The target is the UPF0538 protein C2orf76 homolog from Danio rerio.

Target sequence (residues cited without a prefix): MMCDRAVLTVRLVRSFEHRNFKPLVFKDVNLDQTVDEFISFVKQDISVRAGLPPPFRKFDYDTLKIIHQAHGAKTNELVMSLEDDEKLILREGCRLRACGVANETELAFFKMTDYIKFKADPHSEW

Starting antibody Fv (heavy chain H: and light chain L:, each numbered sequentially): VH: QVQLVQSGAEVKKPGASVKVSCKASGYTFTKFFIHWVRQAPGQGLEWMGYIYASSGFGKYNEKFKGKATMTSDTSASTAYMELSSLRSDDTAVYYCARFGDTTFYFAYWGQGTTVTVSS VL: DIVMTQSPSTLSASVGDRVTITCKASQSIDDELAWYQQKPGKAPKLLISDADSLESGVPSRFSGSGSGTEFTLTISSLQPDDFATYFCQQKYDAPLTFGQGTKLEIK

Computed backbone of the complex, before any changes:
């Protein structure tokens, strides 16, 4: 299905504490695929993506969360809420569209265990 | 358990086309790319590109754009690679392959399909 | 495209020998290199990932090393089952590219 394809930004997060992240743009994304399929797609794509530093390709990302970007905010300042996980974390078995993903949605892609540690001690060195 | 089983050998004349199939089993077909790799007689291996069955998205080695078309049928867990306007230098063994679960290198291969193009 | 050049193209050796096959990349590829073994009429078999990580079920006499532009595959004590063609492959940048192969023959 080529209809209803979206452009998504996926922020690869290697560290919440040190702001070690890199945004990638994915074009022509099928929003009717499952979260699990999209996670697998991103991991396979970045493993061979030109210009992506190896540490970002080899990191074990496992979780996608919708990032809200305030209108009028600076383009490099993307704030991810540490709340609303039930609403904003994409659950496996859910279709992207059904989980609230739409054209131009921005997603954080990270390791859940790192996120849990960061939430438990929200001291940030940003 | 992961298996990739390809269609049988083909003999074709120049100018014809051929469609090679690769039936996957032992895993969730829509989660992994299927890559295609060719090997001309007595030669090395050449990566042709991949198909992502969940979306139908494919990425092609520029060398094979316009020559190869990669598709899939998710209901049959099968990937296809079609070669058009065959020439004698398209004679090769064509493999489908898949990355390992965690190793992003070709851990799983089909048995290969020999395509022979001769007049 | 990143060009992978193997040497030697053909290697003759005897059972029990230590053999080394070299793969050179046309630019740095960090450690993003695999080694494959291929026997006549068969698909390639992945031996080593990320330059030096031995795949499950591969005998420990196989080892890989290197980073950047130069990589080696070593077989410490050659066995009859090891006579095959060996390919390196880079994953650093698409298109994925393979070396031309090294045919290991019995002497």
């Amino acid at each position: 299905m080529m209809c209803d394809r979206a452009v998504l930004t996926v922020r690869l997060v290697r560290s919440f504490e040190h702001r070690n992240f890199k945004p990638l743009v994915f074009k022509d994304v099928n929003l009717d695929q499952t979260v699990d399929e999209f996670i697998s797609f991103v991991k396979q794509d970045i493993s061979v993506r030109a210009g992506l530093p190896p540490p970002f390709r080899k990191f074990d990302y496992d979780t996608l969360k919708i990032i809200h970007q305030a209108h009028g905010a600076k383009t490099n300042e993307l704030v991810m809420s540490l709340e609303d996980d039930e609403k904003l974390i994409l659950r496996e078995g859910c279709r992207l569209r059904a989980c609230g993903v739409a054209n131009e949605t921005e997603l954080a892609f990270f390791k859940m265990t790192d996120y849990i540690k960061f939430k438990a001690d929200p001291h940030s060195e940003w | 358990q992961v298996q990739l089983v390809q269609s049988g050998a083909e003999v074709k004349k120049p100018g014809a086309s051929v469609k090679v199939s690769c039936k996957a089993s032992g895993y969730t077909f829509t989660k992994f790319f299927i890559h295609w790799v060719r090997q001309a007689p007595g030669q090395g291996l050449e990566w042709m590109g991949y198909i992502y069955a969940s979306s139908g998205f494919g990425k092609y080695n520029e060398k094979f754009k316009g020559k190869a078309t990669m598709t899939s049928d998710t209901s049959a867990s099968t990937a296809y690679m079609e070669l058009s306007s065959l020439r004698s230098d398209d004679t090769a063994v064509y493999y489908c392959a898949r990355f390992g679960d965690t190793t992003f290198y070709f851990a799983y291969w089909g048995q290969g399909t020999t395509v022979t193009v001769s007049s | 495209d990143i060009v992978m050049t193997q040497s030697p193209s053909t290697l003759s050796a005897s059972v029990g020998d230590r053999v080394t096959i070299t793969c050179k990349a046309s630019q740095s590829i960090d450690d993003e290199l695999a080694w494959y073994q291929q026997k006549p009429g068969k698909a390639p078999k992945l031996l080593i990932s990320d330059a030096d990580s031995l795949e499950s079920g591969v005998p420990s006499r196989f080892s890989g090393s290197g980073s950047g532009t130069e990589f080696t595959l070593t077989i410490s004590s050659l066995q009859p089952d090891d006579f095959a063609t060996y390919f390196c492959q880079q994953k650093y940048d698409a298109p994925l590219t393979f070396g031309q192969g090294t045919k290991l023959e019995i002497k």

All structures and binding outcomes here are computed predictions, not measurements.

Trial 1 puts asparagine in place of both H:Lys31 and H:Tyr52. The lysine makes backbone hydrogen bonds to Ser40 and Gln44, while the tyrosine lies against Phe41 and hydrogen-bonds to Gln33 and the Glu37 backbone. The pair is likely a large setback. No reliable bound structure emerges, so contacts cannot explain the loss. The starting design stays.

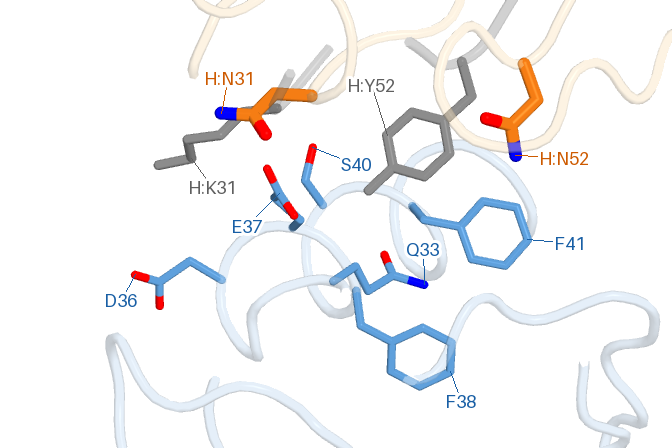
Asparagine in place of H:Lys31 and H:Tyr52 near Glu37, Ser40 and Phe41, with old side chains gray, new ones orange and target residues blue. These views use one predicted model apiece and draw its polar contacts as dashes; a bond that most other predictions lack is treated as absent in the text.

Trial 2 puts tyrosine in place of L:Asp30, which touches Pro54, and aspartate in place of L:Tyr92, whose backbone bonds to Arg57. This variant is predicted to associate more readily than the best design so far. L:Asp92 keeps the backbone bond and adds a salt bridge to Arg57, L:Tyr30 rests on Pro54, and L:Asp50 gains a salt bridge to Lys58. Both the charge pairing and a ring against proline may help. Both changes carry forward.

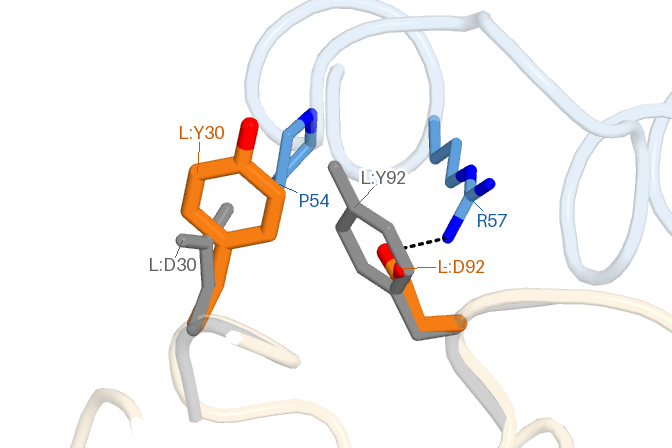
Aspartate in place of L:Tyr92 and tyrosine in place of L:Asp30, with Pro54 and Arg57.

Trial 3 tests phenylalanine in place of both H:Tyr52 and L:Glu32, with arginine in place of L:Lys91. The tyrosine meets Gln33, Glu37 and Phe41, the glutamate pairs with Arg57, and the lysine touches Val48. Predicted verdict: a gain. H:Phe52 gives up the hydrogen bonds but covers Glu37 and Phe41, and L:Arg91 bonds to the Ser47 backbone. L:Phe32 spreads across Pro54, Arg57 and Lys58, whose hydrocarbon portions may suit a ring well enough to offset the salt bridges lost from L:Glu32 and L:Asp50. All three changes are kept, with their separate effects unknown.

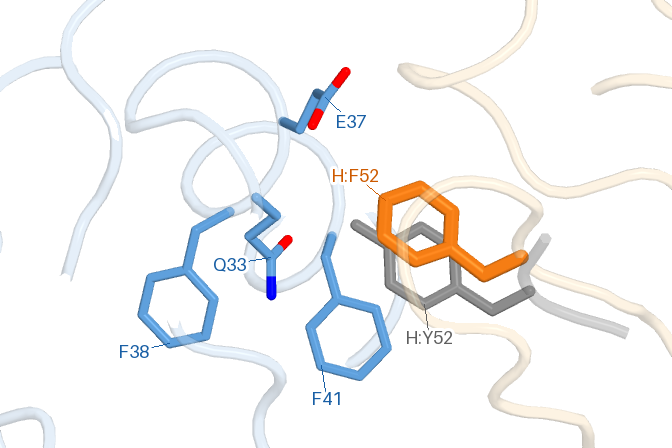
Phenylalanine in place of H:Tyr52, with Gln33, Glu37 and Phe41.

Trial 4 puts histidine in place of H:Phe52, which covers Glu37 and Phe41, and glutamine in place of H:Ser54, which hydrogen-bonds to Asn30 and Glu37. Modelled affinity comes out behind that of the best design so far. The histidine retains only Phe41, the glutamine merely touches Gln33, and H:Phe57 leaves Phe41. A looser hold on the helix bearing Glu37 and Phe41 is a plausible cause. Neither change is kept.

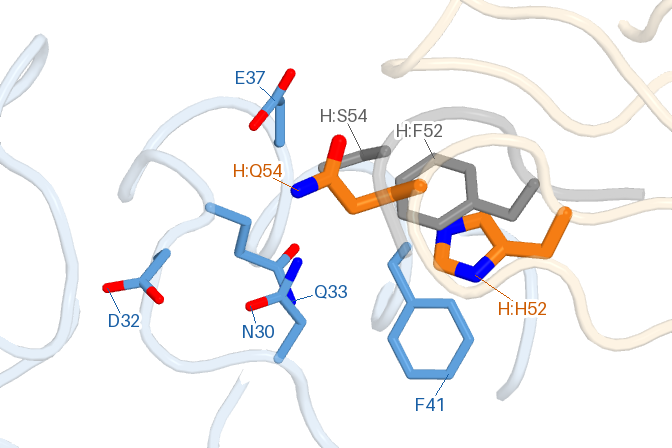
Glutamine in place of H:Ser54 and histidine in place of H:Phe52, with Asn30, Gln33, Glu37 and Phe41.

Trial 5 puts isoleucine in place of H:Thr30, histidine in place of H:Phe99 and asparagine in place of L:Arg91. The threonine hydrogen-bonds to Glu37, the phenylalanine grazes Gln44 and Ser47, and the arginine bonds to the Ser47 backbone. If these changes go ahead, the best design so far is expected to remain much the better binder. H:His99 bonds to Gln44 and the L:Asn91 backbone to Arg57, but the threonine and arginine hydrogen bonds disappear, and those may matter more. The set is dropped.

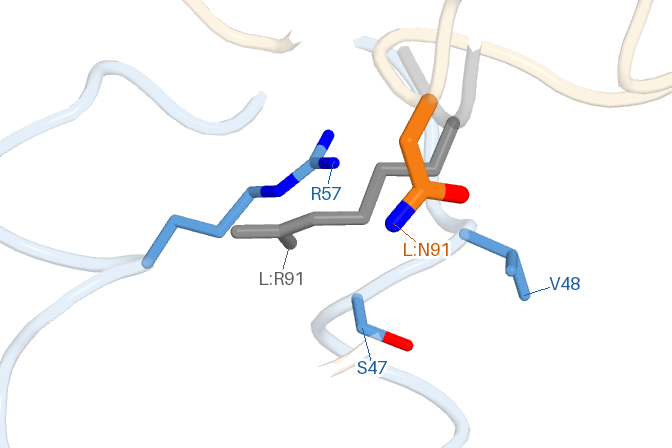
Asparagine in place of L:Arg91, with Ser47, Val48 and Arg57.

Trial 6 puts threonine in place of L:Asp52, glycine in place of L:Asp93 and leucine in place of L:Ala94. The first position has no lasting target contact, the second touches Ala50, and the third only brushes Val48. The combination is likely a slight improvement. L:Leu94 and H:Phe99 now both press on Val48, while L:Gly93 makes little contact and L:Thr52 none that lasts. Fuller burial of the nonpolar valine may be the reason. All three changes carry forward.

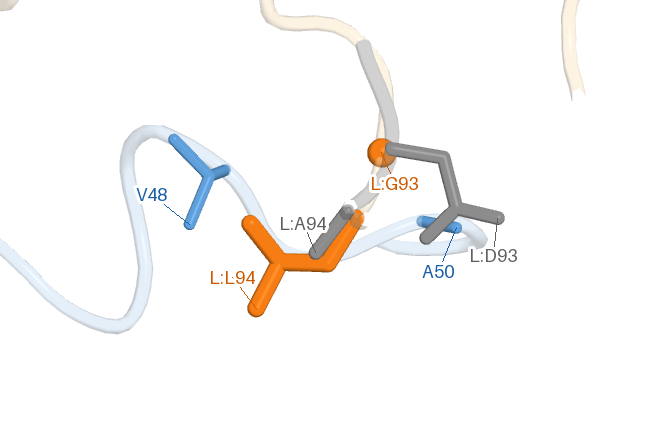
Glycine in place of L:Asp93 and leucine in place of L:Ala94, with Val48 and Ala50.

Trial 7 puts arginine in place of H:Lys31 and tyrosine in place of both H:Ser55 and L:Phe32. The lysine now forms a salt bridge with Asp36, the serine backbone bonds to Arg5, and the phenylalanine covers Pro54, Arg57 and Lys58. The variant is predicted to associate about as readily as the best design so far, which stays. Each replacement preserves those interactions. H:Tyr55 adds contacts with Val29, Asn30, Gln33 and Phe41, but H:Phe57 loses Phe41 and H:Phe52 loses Glu37, so gains and losses may cancel.

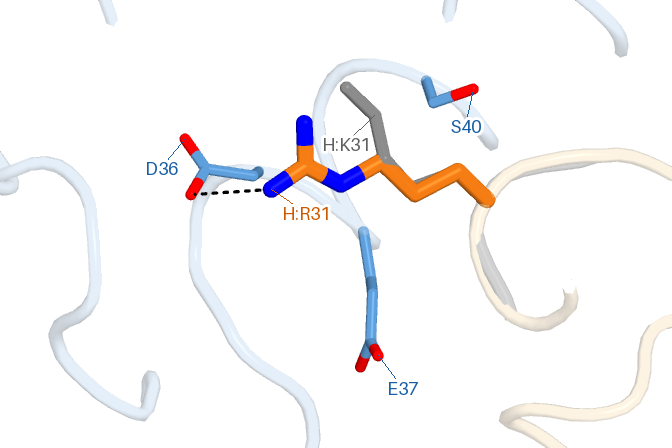
Arginine in place of H:Lys31, with Asp36, Glu37 and Ser40.

Trial 8 tests arginine in place of H:Phe33, serine in place of H:Phe104 and glutamine in place of L:Tyr30. H:Phe33 lies on Phe41, Gln44 and Asp45; H:Phe104 on Lys43, Gln44 and Ser47; and L:Tyr30 on Pro54. Predicted verdict: a large loss. The bound arrangement is too uncertain to read, though exchanging three rings for polar groups plausibly removes too much packing surface. None is kept.

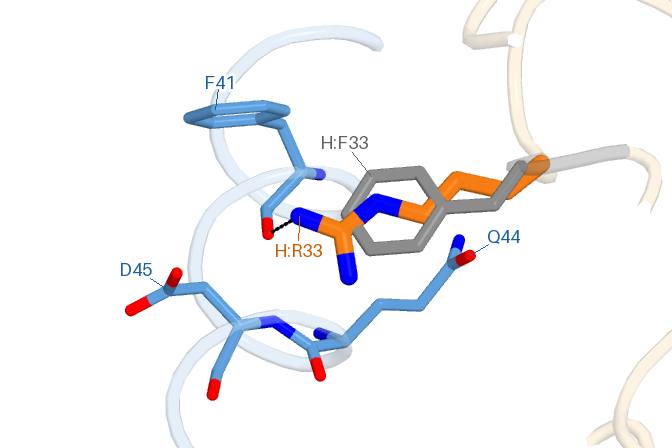
Arginine in place of H:Phe33, with Phe41, Gln44 and Asp45.

Trial 9 puts glutamate in place of L:Phe32, isoleucine in place of L:Gly93 and valine in place of L:Leu94. The phenylalanine spans Pro54, Arg57 and Lys58, the glycine skims Val48 and Ala50, and the leucine meets Val48. Computed affinity comes out far behind that of the best design so far. L:Glu32 regains its salt bridge to Arg57, L:Ile93 touches Ala50, and L:Val94 still reaches Val48. However, L:Arg91 sits near the like-charged Arg57, and heavy-chain packing on Asp36 and Glu37 thins. Losing the ring may contribute, consistent with trial 3, though neither trial isolates it. The set is dropped.

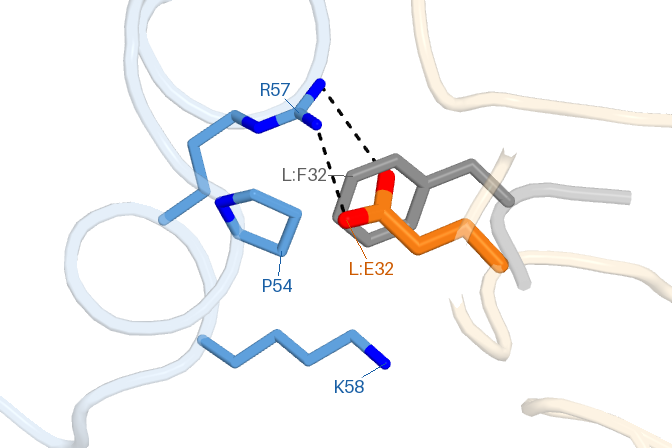
Glutamate in place of L:Phe32, with Pro54, Arg57 and Lys58.

Trial 10 puts asparagine in place of H:Phe33, leucine in place of H:Phe52 and lysine in place of H:Ser54. Between them the rings cover Glu37, Phe41, Gln44 and Asp45, and the serine bonds to Asn30 and Glu37. If these changes go ahead, the best design so far is expected to stay the better binder. H:Asn33 keeps only a backbone bond to Gln44, and H:Leu52 only Phe41. H:Lys54 pairs with Glu37 but approaches the positive Arg95. Lost packing and repulsion probably outweigh the new salt bridge. Nothing carries forward.

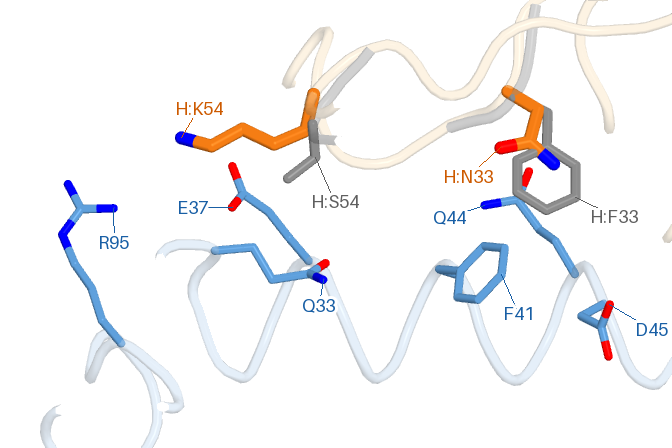
Lysine in place of H:Ser54 and asparagine in place of H:Phe33, with Glu37, Phe41, Gln44 and Arg95.

Trial 11 puts histidine in place of H:Lys31, lysine in place of H:Tyr50 and glutamate in place of L:Asp92. H:Lys31 pairs with Asp36, H:Tyr50 hardly reaches Asp45, and L:Asp92 bonds to Ala50 and Arg57. The set is likely a wash and is not kept. H:His31 loses the salt bridge but retains backbone bonds to Ser40 and Gln44, and H:Lys50 remains peripheral. L:Glu92 preserves the aspartate's interactions and adds a bond to the Gly51 backbone, suggesting that either acid serves.

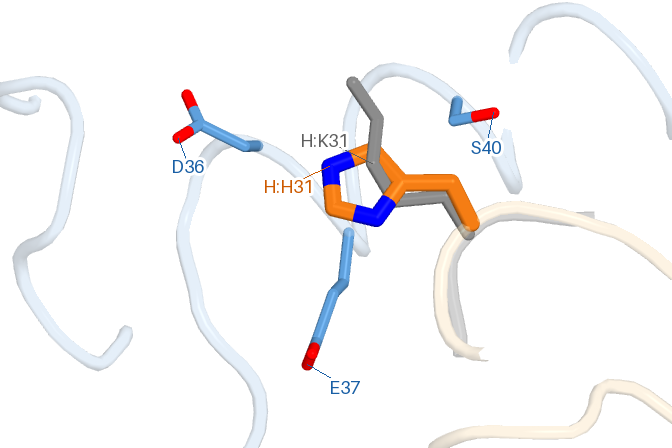
Histidine in place of H:Lys31, with Asp36, Glu37 and Ser40.

Trial 12 puts leucine in place of H:Lys31, threonine in place of H:Gly58 and tyrosine in place of L:Phe32. The lysine pairs with Asp36, the glycine has no regular partner, and the phenylalanine covers Pro54, Arg57 and Lys58. In the model, this variant associates about as readily as the best design so far, which stays. L:Tyr32 covers the same patch. H:Leu31 cannot form a salt bridge but keeps the backbone bonds to Ser40 and Gln44, so charge here appears dispensable.

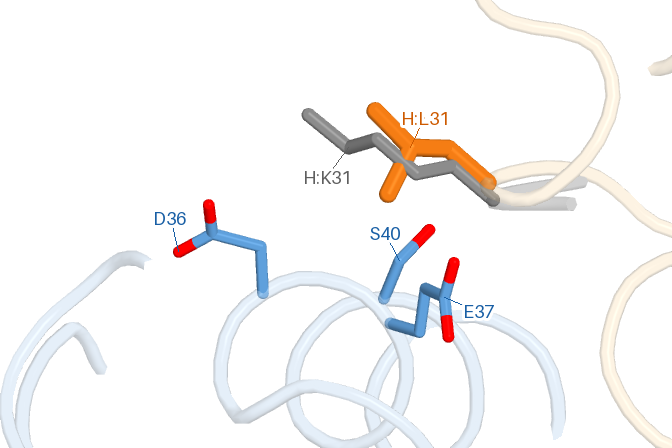
Leucine in place of H:Lys31, with Asp36, Glu37 and Ser40.

Trial 13 tests methionine in place of H:Phe33, which contacts Phe41, Gln44 and Asp45, and tyrosine in place of H:Phe104, which contacts Lys43, Gln44 and Ser47. Predicted verdict: roughly neutral. H:Met33 still lies against Phe41 and Gln44, and H:Tyr104 against Gln44 and Ser47, while H:Lys59 picks up a salt bridge to Asp45. Nonpolar bulk may therefore be enough to replace the H:Phe33 ring. Neither change is kept.

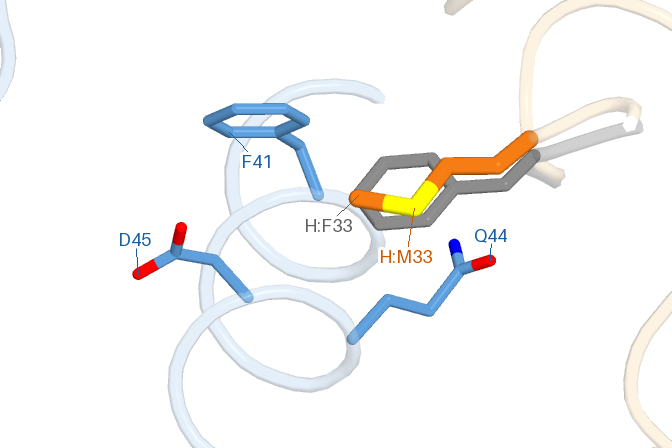
Methionine in place of H:Phe33, with Phe41, Gln44 and Asp45.

Trial 14 puts serine in place of H:Lys31, glutamine in place of H:Phe33 and leucine in place of H:Phe104. The old residues line the target helix from Asp36 to Ser47, and all meet Gln44. Predicted affinity comes out far behind that of the best design so far. With no dependable complex to inspect, reduced cover of that helix is only a guess at the cause. The changes are dropped.

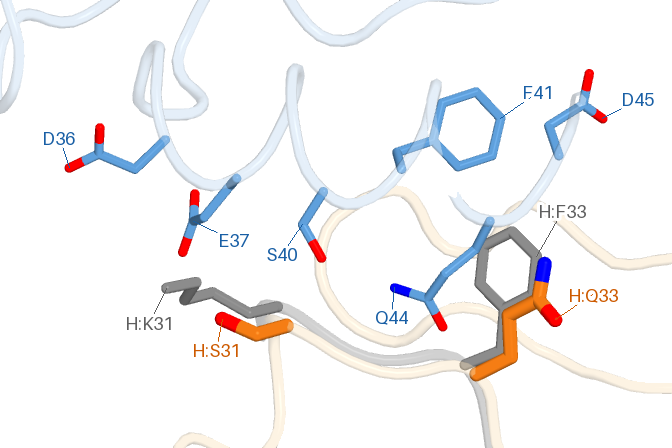
Serine in place of H:Lys31 and glutamine in place of H:Phe33, with Asp36, Ser40, Phe41 and Gln44.

Trial 15 puts asparagine in place of H:Phe32, serine in place of H:Phe33 and valine in place of H:Phe57. The first ring only grazes Gln44, the second covers Phe41, Gln44 and Asp45, and the third touches Phe41. If these changes go ahead, the best design so far is expected to remain the better binder. H:Ser33 hydrogen-bonds to Gln44, but neither it nor H:Val57 lies against Phe41, and H:Lys31 loses its backbone bonds to Ser40 and Gln44. The smaller side chains probably fit the helix less closely. None is kept.

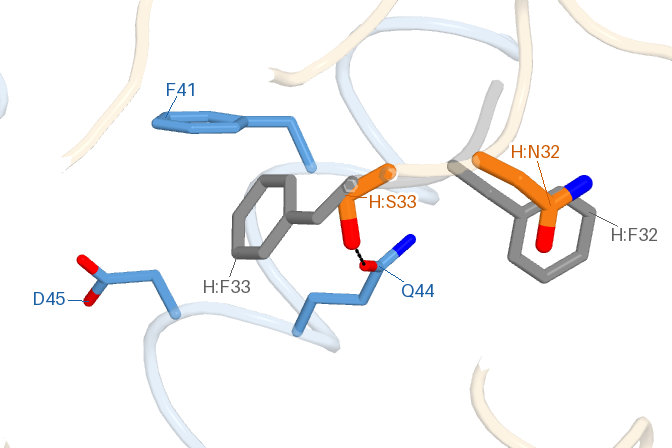
Serine in place of H:Phe33 and asparagine in place of H:Phe32, with Phe41, Gln44 and Asp45.

The best design overall combines the changes of trials 2, 3 and 6. Its interface is modelled with confidence, and it is predicted to bind far better than the start.

Final sequence: VH: QVQLVQSGAEVKKPGASVKVSCKASGYTFTKFFIHWVRQAPGQGLEWMGYIFASSGFGKYNEKFKGKATMTSDTSASTAYMELSSLRSDDTAVYYCARFGDTTFYFAYWGQGTTVTVSS VL: DIVMTQSPSTLSASVGDRVTITCKASQSIYDFLAWYQQKPGKAPKLLISDATSLESGVPSRFSGSGSGTEFTLTISSLQPDDFATYFCQQRDGLPLTFGQGTKLEIK

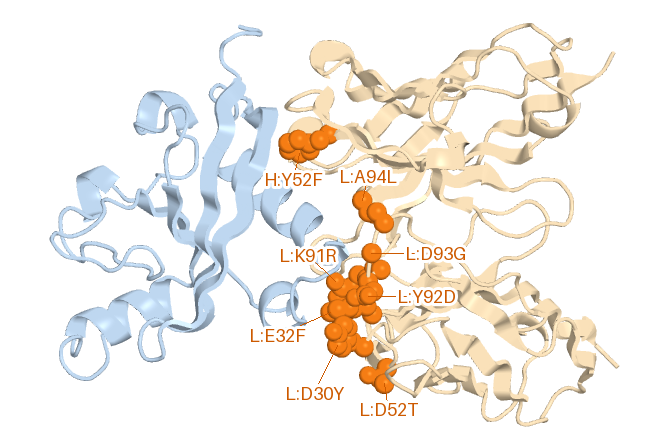
The whole final complex, with the target pale blue, the binder pale orange and side chains that differ from the start as orange spheres.

The predictions favor a heavy chain that covers the target helix around Phe41 and Gln44 with large nonpolar side chains: H:Phe33, H:Phe52, H:Phe57 and H:Phe104. Methionine in place of H:Phe33 together with tyrosine in place of H:Phe104 appears tolerated. The small hydroxyl residues H:Thr30 and H:Ser54 supply hydrogen bonds to Glu37. H:Lys31 seems to work mainly through its backbone, since variants with arginine, histidine or leucine there come out even.

On the light chain, they favor rings at L:Tyr30 and L:Phe32 over the patch of Pro54, Arg57 and Lys58, with the acids L:Asp92 and L:Asp31 pairing with its positive charges. L:Arg91 reaches the Ser47 backbone, and nonpolar L:Leu94 and L:Leu96 join H:Phe99 around Val48.

They disfavor polar or charged replacements for H:Phe33, smaller replacements for H:Phe52, longer ones for H:Ser54, and giving up a well-placed ring for a salt bridge. Every trial combines changes, so each single-position preference remains an inference.